User: The target is a DUF2225 domain-containing protein from Bacilli.

Target sequence: MIYELQPLYDKEVCCLFCEMPFQTKRMRSRFVRVNKIHSDFYTEYKDASLNPVFYEVDVCPHCGFASTEMFNKYFPPGTKAIILEQFQKWKTQDFGRERSVEDAIRTMKLGVLSAMLKKEKNIVIAGLCLRLAWMFRLLKDTEQERRFLEKALLQYEASYQQSDYLKTQMTDMRVLYLIGELSRRLEDEDNAIRYFSRVIQHENKSVERKLVEMAREQWHLIRDKEKVAAVN

Starting nanobody, numbered sequentially along its chain: QLQLVESGGGLVQPGGSLRLSCEASGFISGKYLNAWYRQAPGKQRELVAFITSDGLPFYADSVKGRFTISRDNAKNTVYLQMNSLRPEDTAIYYCAKGDVDDYSLIFQYWGKGTPVTVSS

In silico complex, binder last:
């Protein structure tokens, strides 16, 4: 009985933009086996073919609008007309099947486009850009990974400045930590140190001690890199 | 309680035109997605066109540019204008209506269908 379960199942969802229902894949949690979680929350899975991140973006086969659970149901005035114009040449495509990493990238790029046209919050766009960077890391495409890390950093910084992560599951400390960690990965060590210090000294440091530990650990990586460079 | 009746089907020559109507009767409350489907003999039912609750029209690739979906809310009627008809458009055409706030069903209401035959 349970031995006949497949890792992927069909979920029926309704398109936020065109309202038409469609089926898309989700991964059953029992099949998701984590090997390692990296400092920017990139997750390595024990079975690389069973990666739930590939399925986070729903793409409507009828109109092309792409969304995640982070999207607001409300469409600001004028945005539906803009979206319709940009997607008017969409031809029916079905991303509701098993996805390759290339398929995941295409869905995430459609998600970024949809989020921008809909005027979604910076925190939503930041998350999509970070996921795109992770997909290119899987492909070992360091140039594209860096490009999307830069885009993610800009969006996280804008999110923090505008406080648009509020009323989401993202906390002050988590946004600050990600800004620091993405800065470190982009070799802006001064910005990384500034933001890690804000995590370490945050008023909620006792509530989110794991983030404090992570920020200190990444700080040490900066210092270790400096020690290696000095010897050479 | 809500019932849908299609009309306007028939026999037409290739290149001709037909206008299908789908009239809703009974109590109509809420916001509805409206669609036209078709089913040719021996084939699966396929989506032809739909119009969102706020009036945005969408079309299957095979009919885009030839068919136009529209609605008249005062008459509770949805139309499908079919131009430049081809033999492959031959099918039974069904209208469907789904409450956009009720995600438990894709479409809750279906008409009985109206046949369309495109033949010389």
């Amino acid at each position: 009985m349970i031995y006949e379960l497949q890792p992927l199942y069909d979920k029926e969802v309704c398109c936020l933009f065109c309202e038409m229902p469609f089926q898309t894949k989700r991964m059953r949690s029992r099949f998701v086996r984590v090997n390692k979680i990296h400092s920017d929350f990139y997750t390595e899975y024990k079975d690389a073919s069973l990666n739930p991140v590939f399925y986070e973006v729903d793409v409507c086969p009828h109109c092309g609008f792409a969304s995640t659970e982070m999207f607001n149901k409300y469409f600001p005035p004028g945005t539906k007309a803009i979206i319709l114009e940009q997607f008017q040449k969409w031809k029916t495509q079905d991303f509701g099947r098993e996805r390759s990493v290339e398929d995941a990238i295409r869905t995430m790029k459609l998600g970024v486009l949809s989020a921008m046209l809909k005027k979604e919050k910076n925190i939503v766009i930041a998350g999509l850009c970070l996921r795109l960077a992770w997909m290119f890391r899987l492909l070992k495409d360091t140039e594209q990974e860096r490009r999307f890390l830069e885009k993610a950093l800009l969006q996280y910084e804008a999110s923090y400045q505008q406080s648009d992560y509020l009323k989401t599951q993202m906390t002050d400390m988590r946004v600050l930590y990600l800004i620091g960690e993405l800065s470190r990965r982009l070799e802006d060590e001064d910005n990384a140190i500034r933001y890690f210090s804000r995590v370490i000294q945050h008023e909620n440091k006792s509530v989110e001690r794991k983030l404090v530990e992570m920020a200190r650990e990444q700080w040490h990586l900066i210092r270790d890199k400096e020690k290696v460079a000095a010897v050479n | 309680q809500l019932q849908l009746v299609e009309s306007g089907g028939g026999l037409v020559q290739p290149g001709g035109s037909l206008r299908l109507s789908c009239e809703a009767s009974g109590f109509i409350s809420g916001k509805y997605l409206n669609a036209w489907y078709r089913q040719a003999p021996g084939k699966q039912r396929e989506l032809v066109a739909f119009i969102t609750s706020d009036g945005l029209p969408f079309y299957a690739d095979s009919v885009k540019g030839r068919f136009t979906i529209s609605r008249d809310n005062a008459k509770n009627t949805v139309y499908l204008q079919m131009n430049s008809l081809r033999p492959e458009d031959t099918a039974i055409y069904y209208c469907a209506k789904g409450d956009v706030d009720d995600y438990s069903l894709i479409f809750q209401y279906w008409g009985k269908g109206t046949p369309v035959t495109v033949s010389s």

The structures and binding outcomes here are all computer predictions, not measurements. Does Ser29Phe leave the binder's affinity intact?

Advisor: No, predicted affinity drops. The binder's Ser29, in CDR1, has no stable contact with the target, yet with a bulky phenylalanine there the complex cannot be placed reliably. The contacts do not explain the loss.

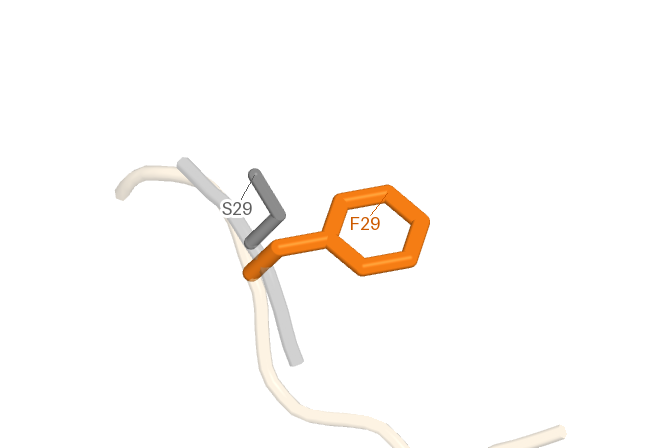
Ser29Phe is shown with the old side chain gray and the new one orange; target residues, blue in close-ups, are too distant to appear here. Each close-up shows one of several predicted models, with close polar atoms joined by dashes; the description keeps to bonds found in a majority of the models.

User: Could Leu56Asp cost the binder some of its grip on the target?

Advisor: Yes, the modelled grip loosens sharply. Leu56, in the binder's CDR2, rests against the target's Phe17 and Lys80, whereas the mutant has no dependable pose. Aspartate might seem a partner for the lysine, but it probably removes the nonpolar surface that suits the phenylalanine ring.

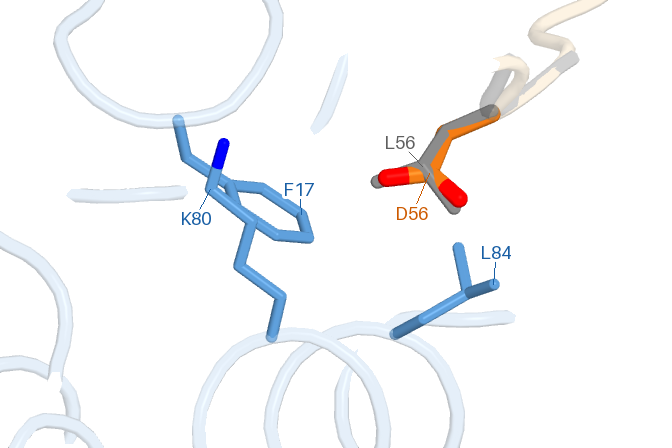
Leu56Asp is overlaid on the earlier design's pose, with target Phe17, Lys80 and Leu84.

User: Does Leu33Gln/Phe107Ser tend to improve or spoil binding?

Advisor: It is predicted to spoil it badly. The binder's Leu33, in CDR1, lies against target Glu19 and Met20, and its Phe107, in CDR3, meets the same methionine. With both made polar, no clear binding arrangement emerges. Lost hydrophobic cover for Met20 is a plausible cause, though this mutant cannot divide the blame.

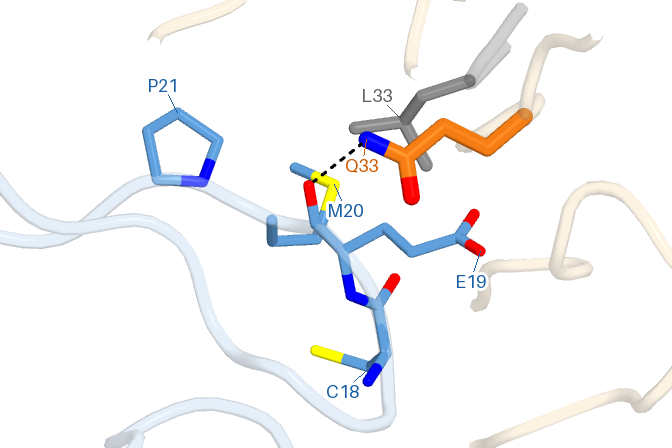
Leu33Gln is shown with target Cys18, Glu19, Met20 and Pro21.

User: Would Leu33Ser strengthen how the binder grips the target?

Advisor: No, it greatly weakens the predicted grip and leaves the pose uncertain. Serine is likely too small and polar to replace leucine against target Glu19 and Met20. Since the binder keeps Phe107, position 33 appears to matter in its own right.

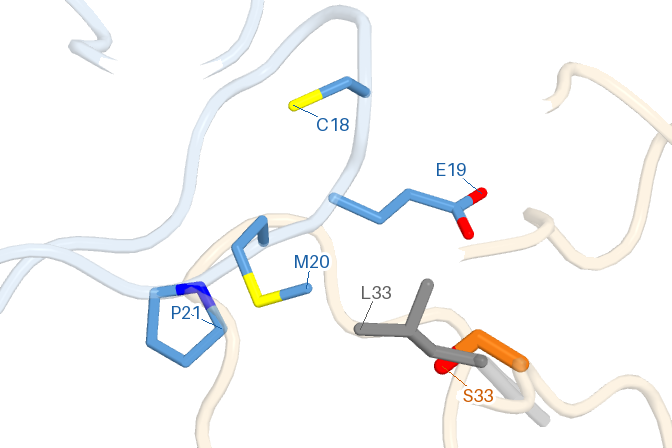
Leu33Ser is superimposed on the earlier design's pose, beside target Cys18, Glu19, Met20 and Pro21.

User: Relative to the best design so far, would Phe58Met be expected to raise or lower binding?

Advisor: Lower it, by a wide predicted margin, so the starting design still leads. The binder's Phe58, in CDR2, nestles among target Phe17, Cys18, Cys63 and Leu84. Methionine is also hydrophobic but yields no trustworthy pose, which suggests that this patch needs the broad, rigid face of a ring.

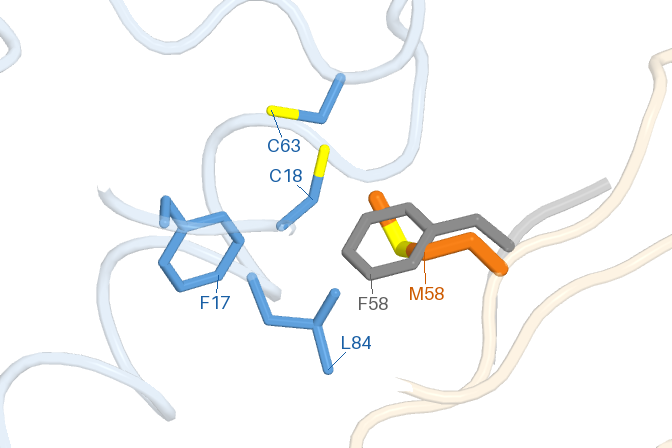
Phe58Met appears with target Phe17, Cys18, Cys63 and Leu84.

User: Does Thr52Ser leave affinity intact?

Advisor: No, predicted affinity actually increases, making this the best design so far. Threonine at this CDR2 position touches target Cys18 and Glu19, while serine touches only Glu19. Elsewhere, the binder's framework Asp61 gains a hydrogen bond to target Thr92. Removing a methyl group while keeping the hydroxyl may let the binder settle more comfortably.

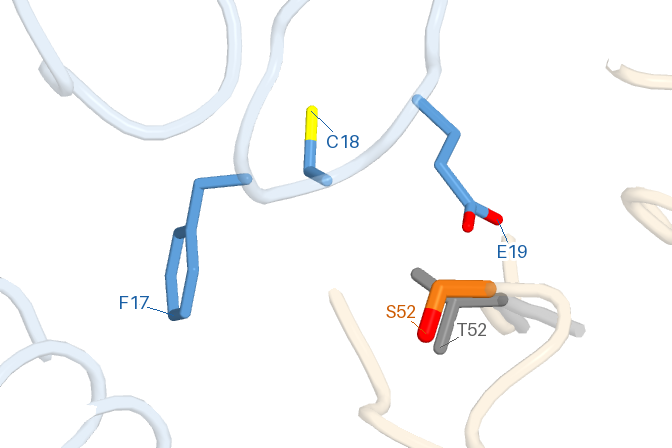
Thr52Ser is shown with target Phe17, Cys18 and Glu19.

User: With Ser52 carried forward, could Leu56Glu cost the binder some grip?

Advisor: Yes, the computed grip becomes far looser. Leucine's packing against target Phe17 and Lys80 gives way to an uncertain pose. Glutamate reaches farther than aspartate yet also fares poorly, so the trouble probably lies in losing hydrophobic character more than in side-chain length.

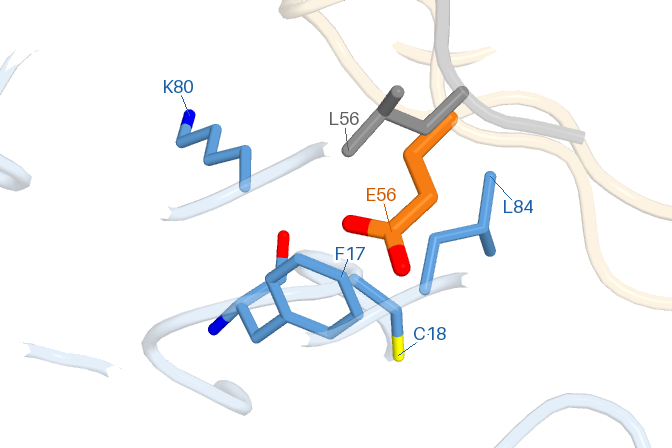
Leu56Glu is overlaid on the earlier design's pose, with target Phe17, Cys18, Lys80 and Leu84.

User: Is Ser53Gly/Asp54Leu likely to improve or spoil binding?

Advisor: It is expected to spoil it severely. In the binder's CDR2, Ser53 hydrogen-bonds to target Glu19 through both backbone and side chain. Its neighbor Asp54 forms a salt bridge with target Lys80, though it also sits near the like-charged Glu19. The mutant cannot be positioned with confidence. Losing the hydroxyl and the salt bridge may outweigh any relief from repulsion, but neither mutation is tested alone.

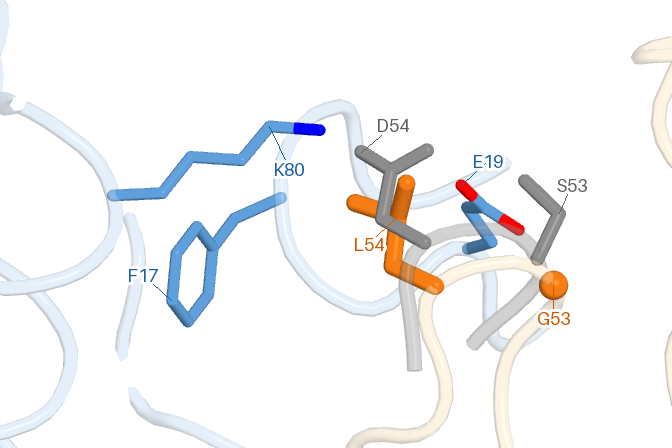
Ser53Gly/Asp54Leu appears with target Phe17, Glu19 and Lys80.

User: Would Phe50Leu strengthen the grip?

Advisor: No, the modelled grip is much weaker. The binder's Phe50, in CDR2, spans target Cys18, Met20 and His62, and the leucine version has no reliable pose. As at position 58, a nonaromatic hydrophobic side chain seems unable to stand in for the ring.

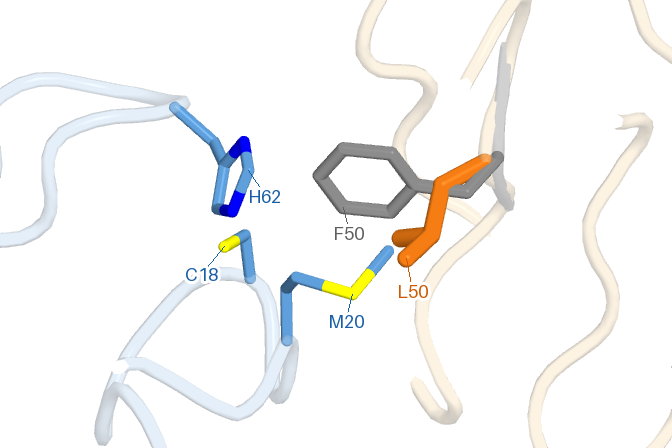
Phe50Leu is superimposed on the earlier design's pose, beside target Cys18, Met20 and His62.

User: Against the best design so far, would Tyr103Pro raise or lower binding?

Advisor: Raise it, according to the prediction, so it joins Thr52Ser in the best design so far. The binder's Tyr103, in CDR3, leans on target Cys14 in the starting design but has no lasting contact once Ser52 is present. Proline only grazes Cys14, so contacts hardly explain the gain. Its restricted backbone may favor a useful loop shape.

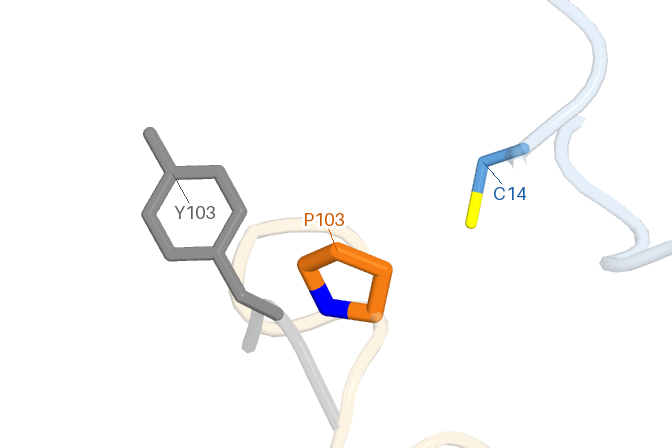
Tyr103Pro is shown with target Cys14.

User: Does Lys31Arg/Gly98Arg leave the binder's affinity intact?

Advisor: No, predicted affinity rises substantially, and both mutations enter the best design so far. Neither original residue holds a steady contact. Now Arg31, in CDR1, forms a salt bridge with target Glu19, while Arg98, in CDR3, hydrogen-bonds to that glutamate's backbone and lies against target Pro21. The binder's Ile106 also leaves Pro21, and its Leu105 settles onto target Glu12, Val13 and Pro21. Arginine's reach and hydrogen-bond donors plausibly suit this acidic spot, but neither mutation can be credited separately.

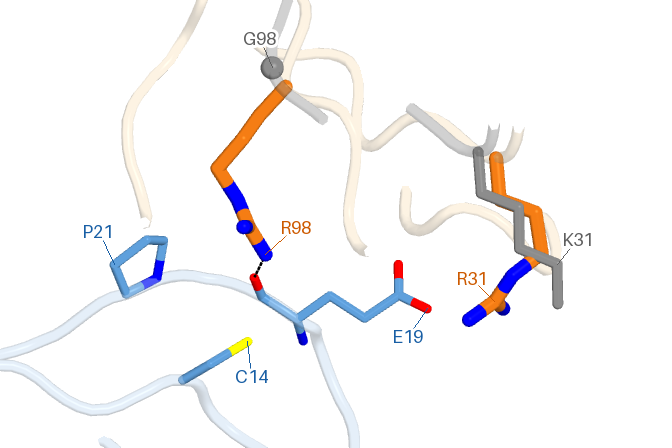
Lys31Arg/Gly98Arg appears with target Cys14, Glu19 and Pro21.

User: Could Leu56Gln/Leu105Val cost this design some of its grip?

Advisor: Yes, the predicted grip loosens greatly. The binder's Gln56 merely brushes target Leu84, where leucine had packed against Phe17 and Lys80. In CDR3, Val105 keeps target Glu12 and Pro21 but trades Val13 for Cys14. The binder's Phe107 picks up Pro21, while its Arg98 loses the bond to the Glu19 backbone. This fits the other polar replacements at position 56, although valine may contribute.

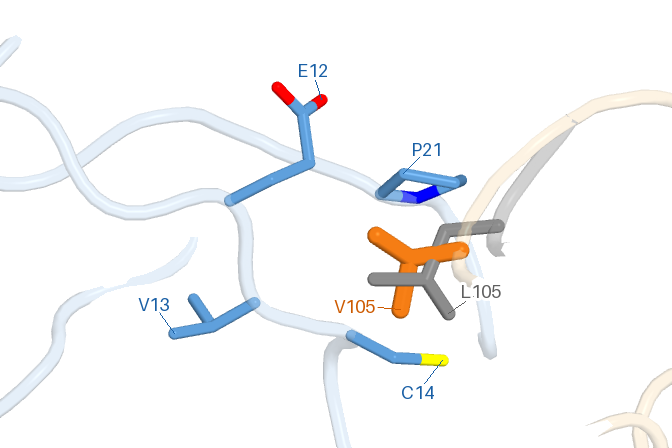
Leu105Val is shown with target Glu12, Val13, Cys14 and Pro21.

User: Does Ser53Tyr/Leu105Val tend to improve or spoil binding?

Advisor: It spoils computed binding heavily. The binder's Tyr53 keeps the backbone hydrogen bond to target Glu19 but lacks serine's side-chain bond, and Arg31 loses its salt bridge to that glutamate. Val105 has no stable contact this time, and the binder's Ile106 returns to target Pro21. Tyrosine may crowd the Glu19 site, and valine may be too short to pack consistently; their effects are not separated.

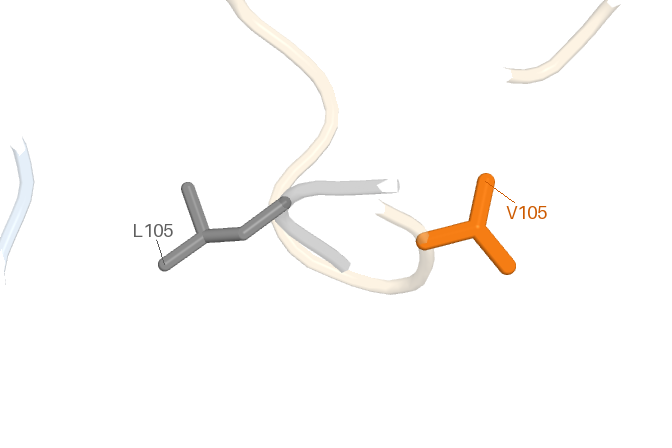
Leu105Val is shown with the old binder overlaid on the new pose and no target residue near enough to draw.

User: Would Ser53Glu/Leu105Tyr strengthen the grip?

Advisor: No, it weakens the predicted grip. The binder's Glu53 retains only the backbone bond to target Glu19 and brings a like charge close to it, and the salt bridge from binder Arg31 again disappears. Tyr105 keeps leucine's target partners, Glu12, Val13 and Pro21, and adds Cys14. The contacts point toward position 53 as the cause, though a paired change cannot establish that.

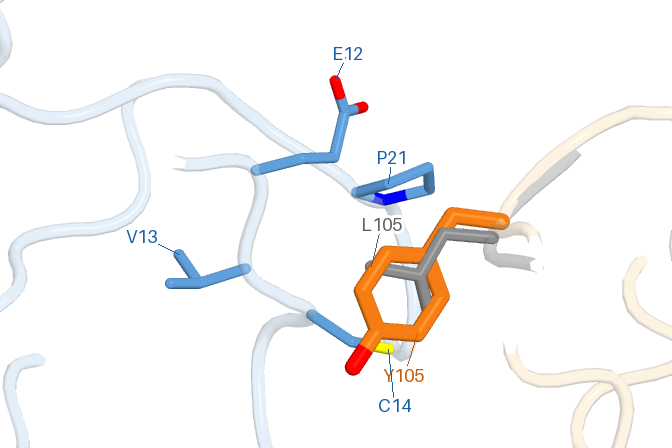
Leu105Tyr appears with target Glu12, Val13, Cys14 and Pro21.

User: Which design is best overall?

Advisor: The one carrying Lys31Arg/Thr52Ser/Gly98Arg/Tyr103Pro. It is predicted to bind far better than the start, with a confidently modelled interface.

Final sequence: QLQLVESGGGLVQPGGSLRLSCEASGFISGRYLNAWYRQAPGKQRELVAFISSDGLPFYADSVKGRFTISRDNAKNTVYLQMNSLRPEDTAIYYCAKRDVDDPSLIFQYWGKGTPVTVSS

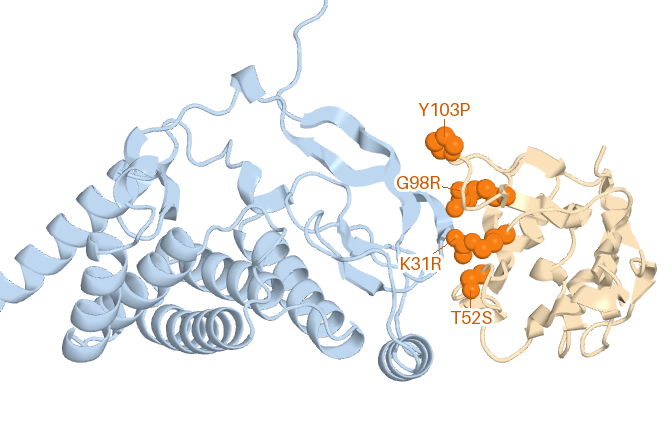
The whole final complex shows the target in pale blue, the binder in pale orange and the side chains that differ from the start as orange spheres.

User: What does this target want from a binder?

Advisor: The predictions favor hydrophobic cover for the target surface around Phe17, Cys18 and Met20. On the binder, that means aromatic rings at 50 and 58 and leucines at 33 and 56, with Leu47 and Phe107 also touching Met20.

They also favor a polar network around target Glu19, with a small hydroxyl-bearing serine at binder position 53 and arginines at 31 and 98, supported as a pair. The binder's Leu105 covers target Glu12, Val13 and Pro21, its Asp54 pairs with target Lys80, and its framework Asp61 and Lys64 hydrogen-bond to target Thr92 and Trp90, respectively. Serine at 52 and proline at 103 help despite little direct contact.

The predictions argue against polar side chains at binder positions 33 and 56, nonaromatic substitutes at 50 and 58, and phenylalanine at 29. Replacing Ser53 or Leu105 also looks unfavorable, although that evidence comes only from double mutants.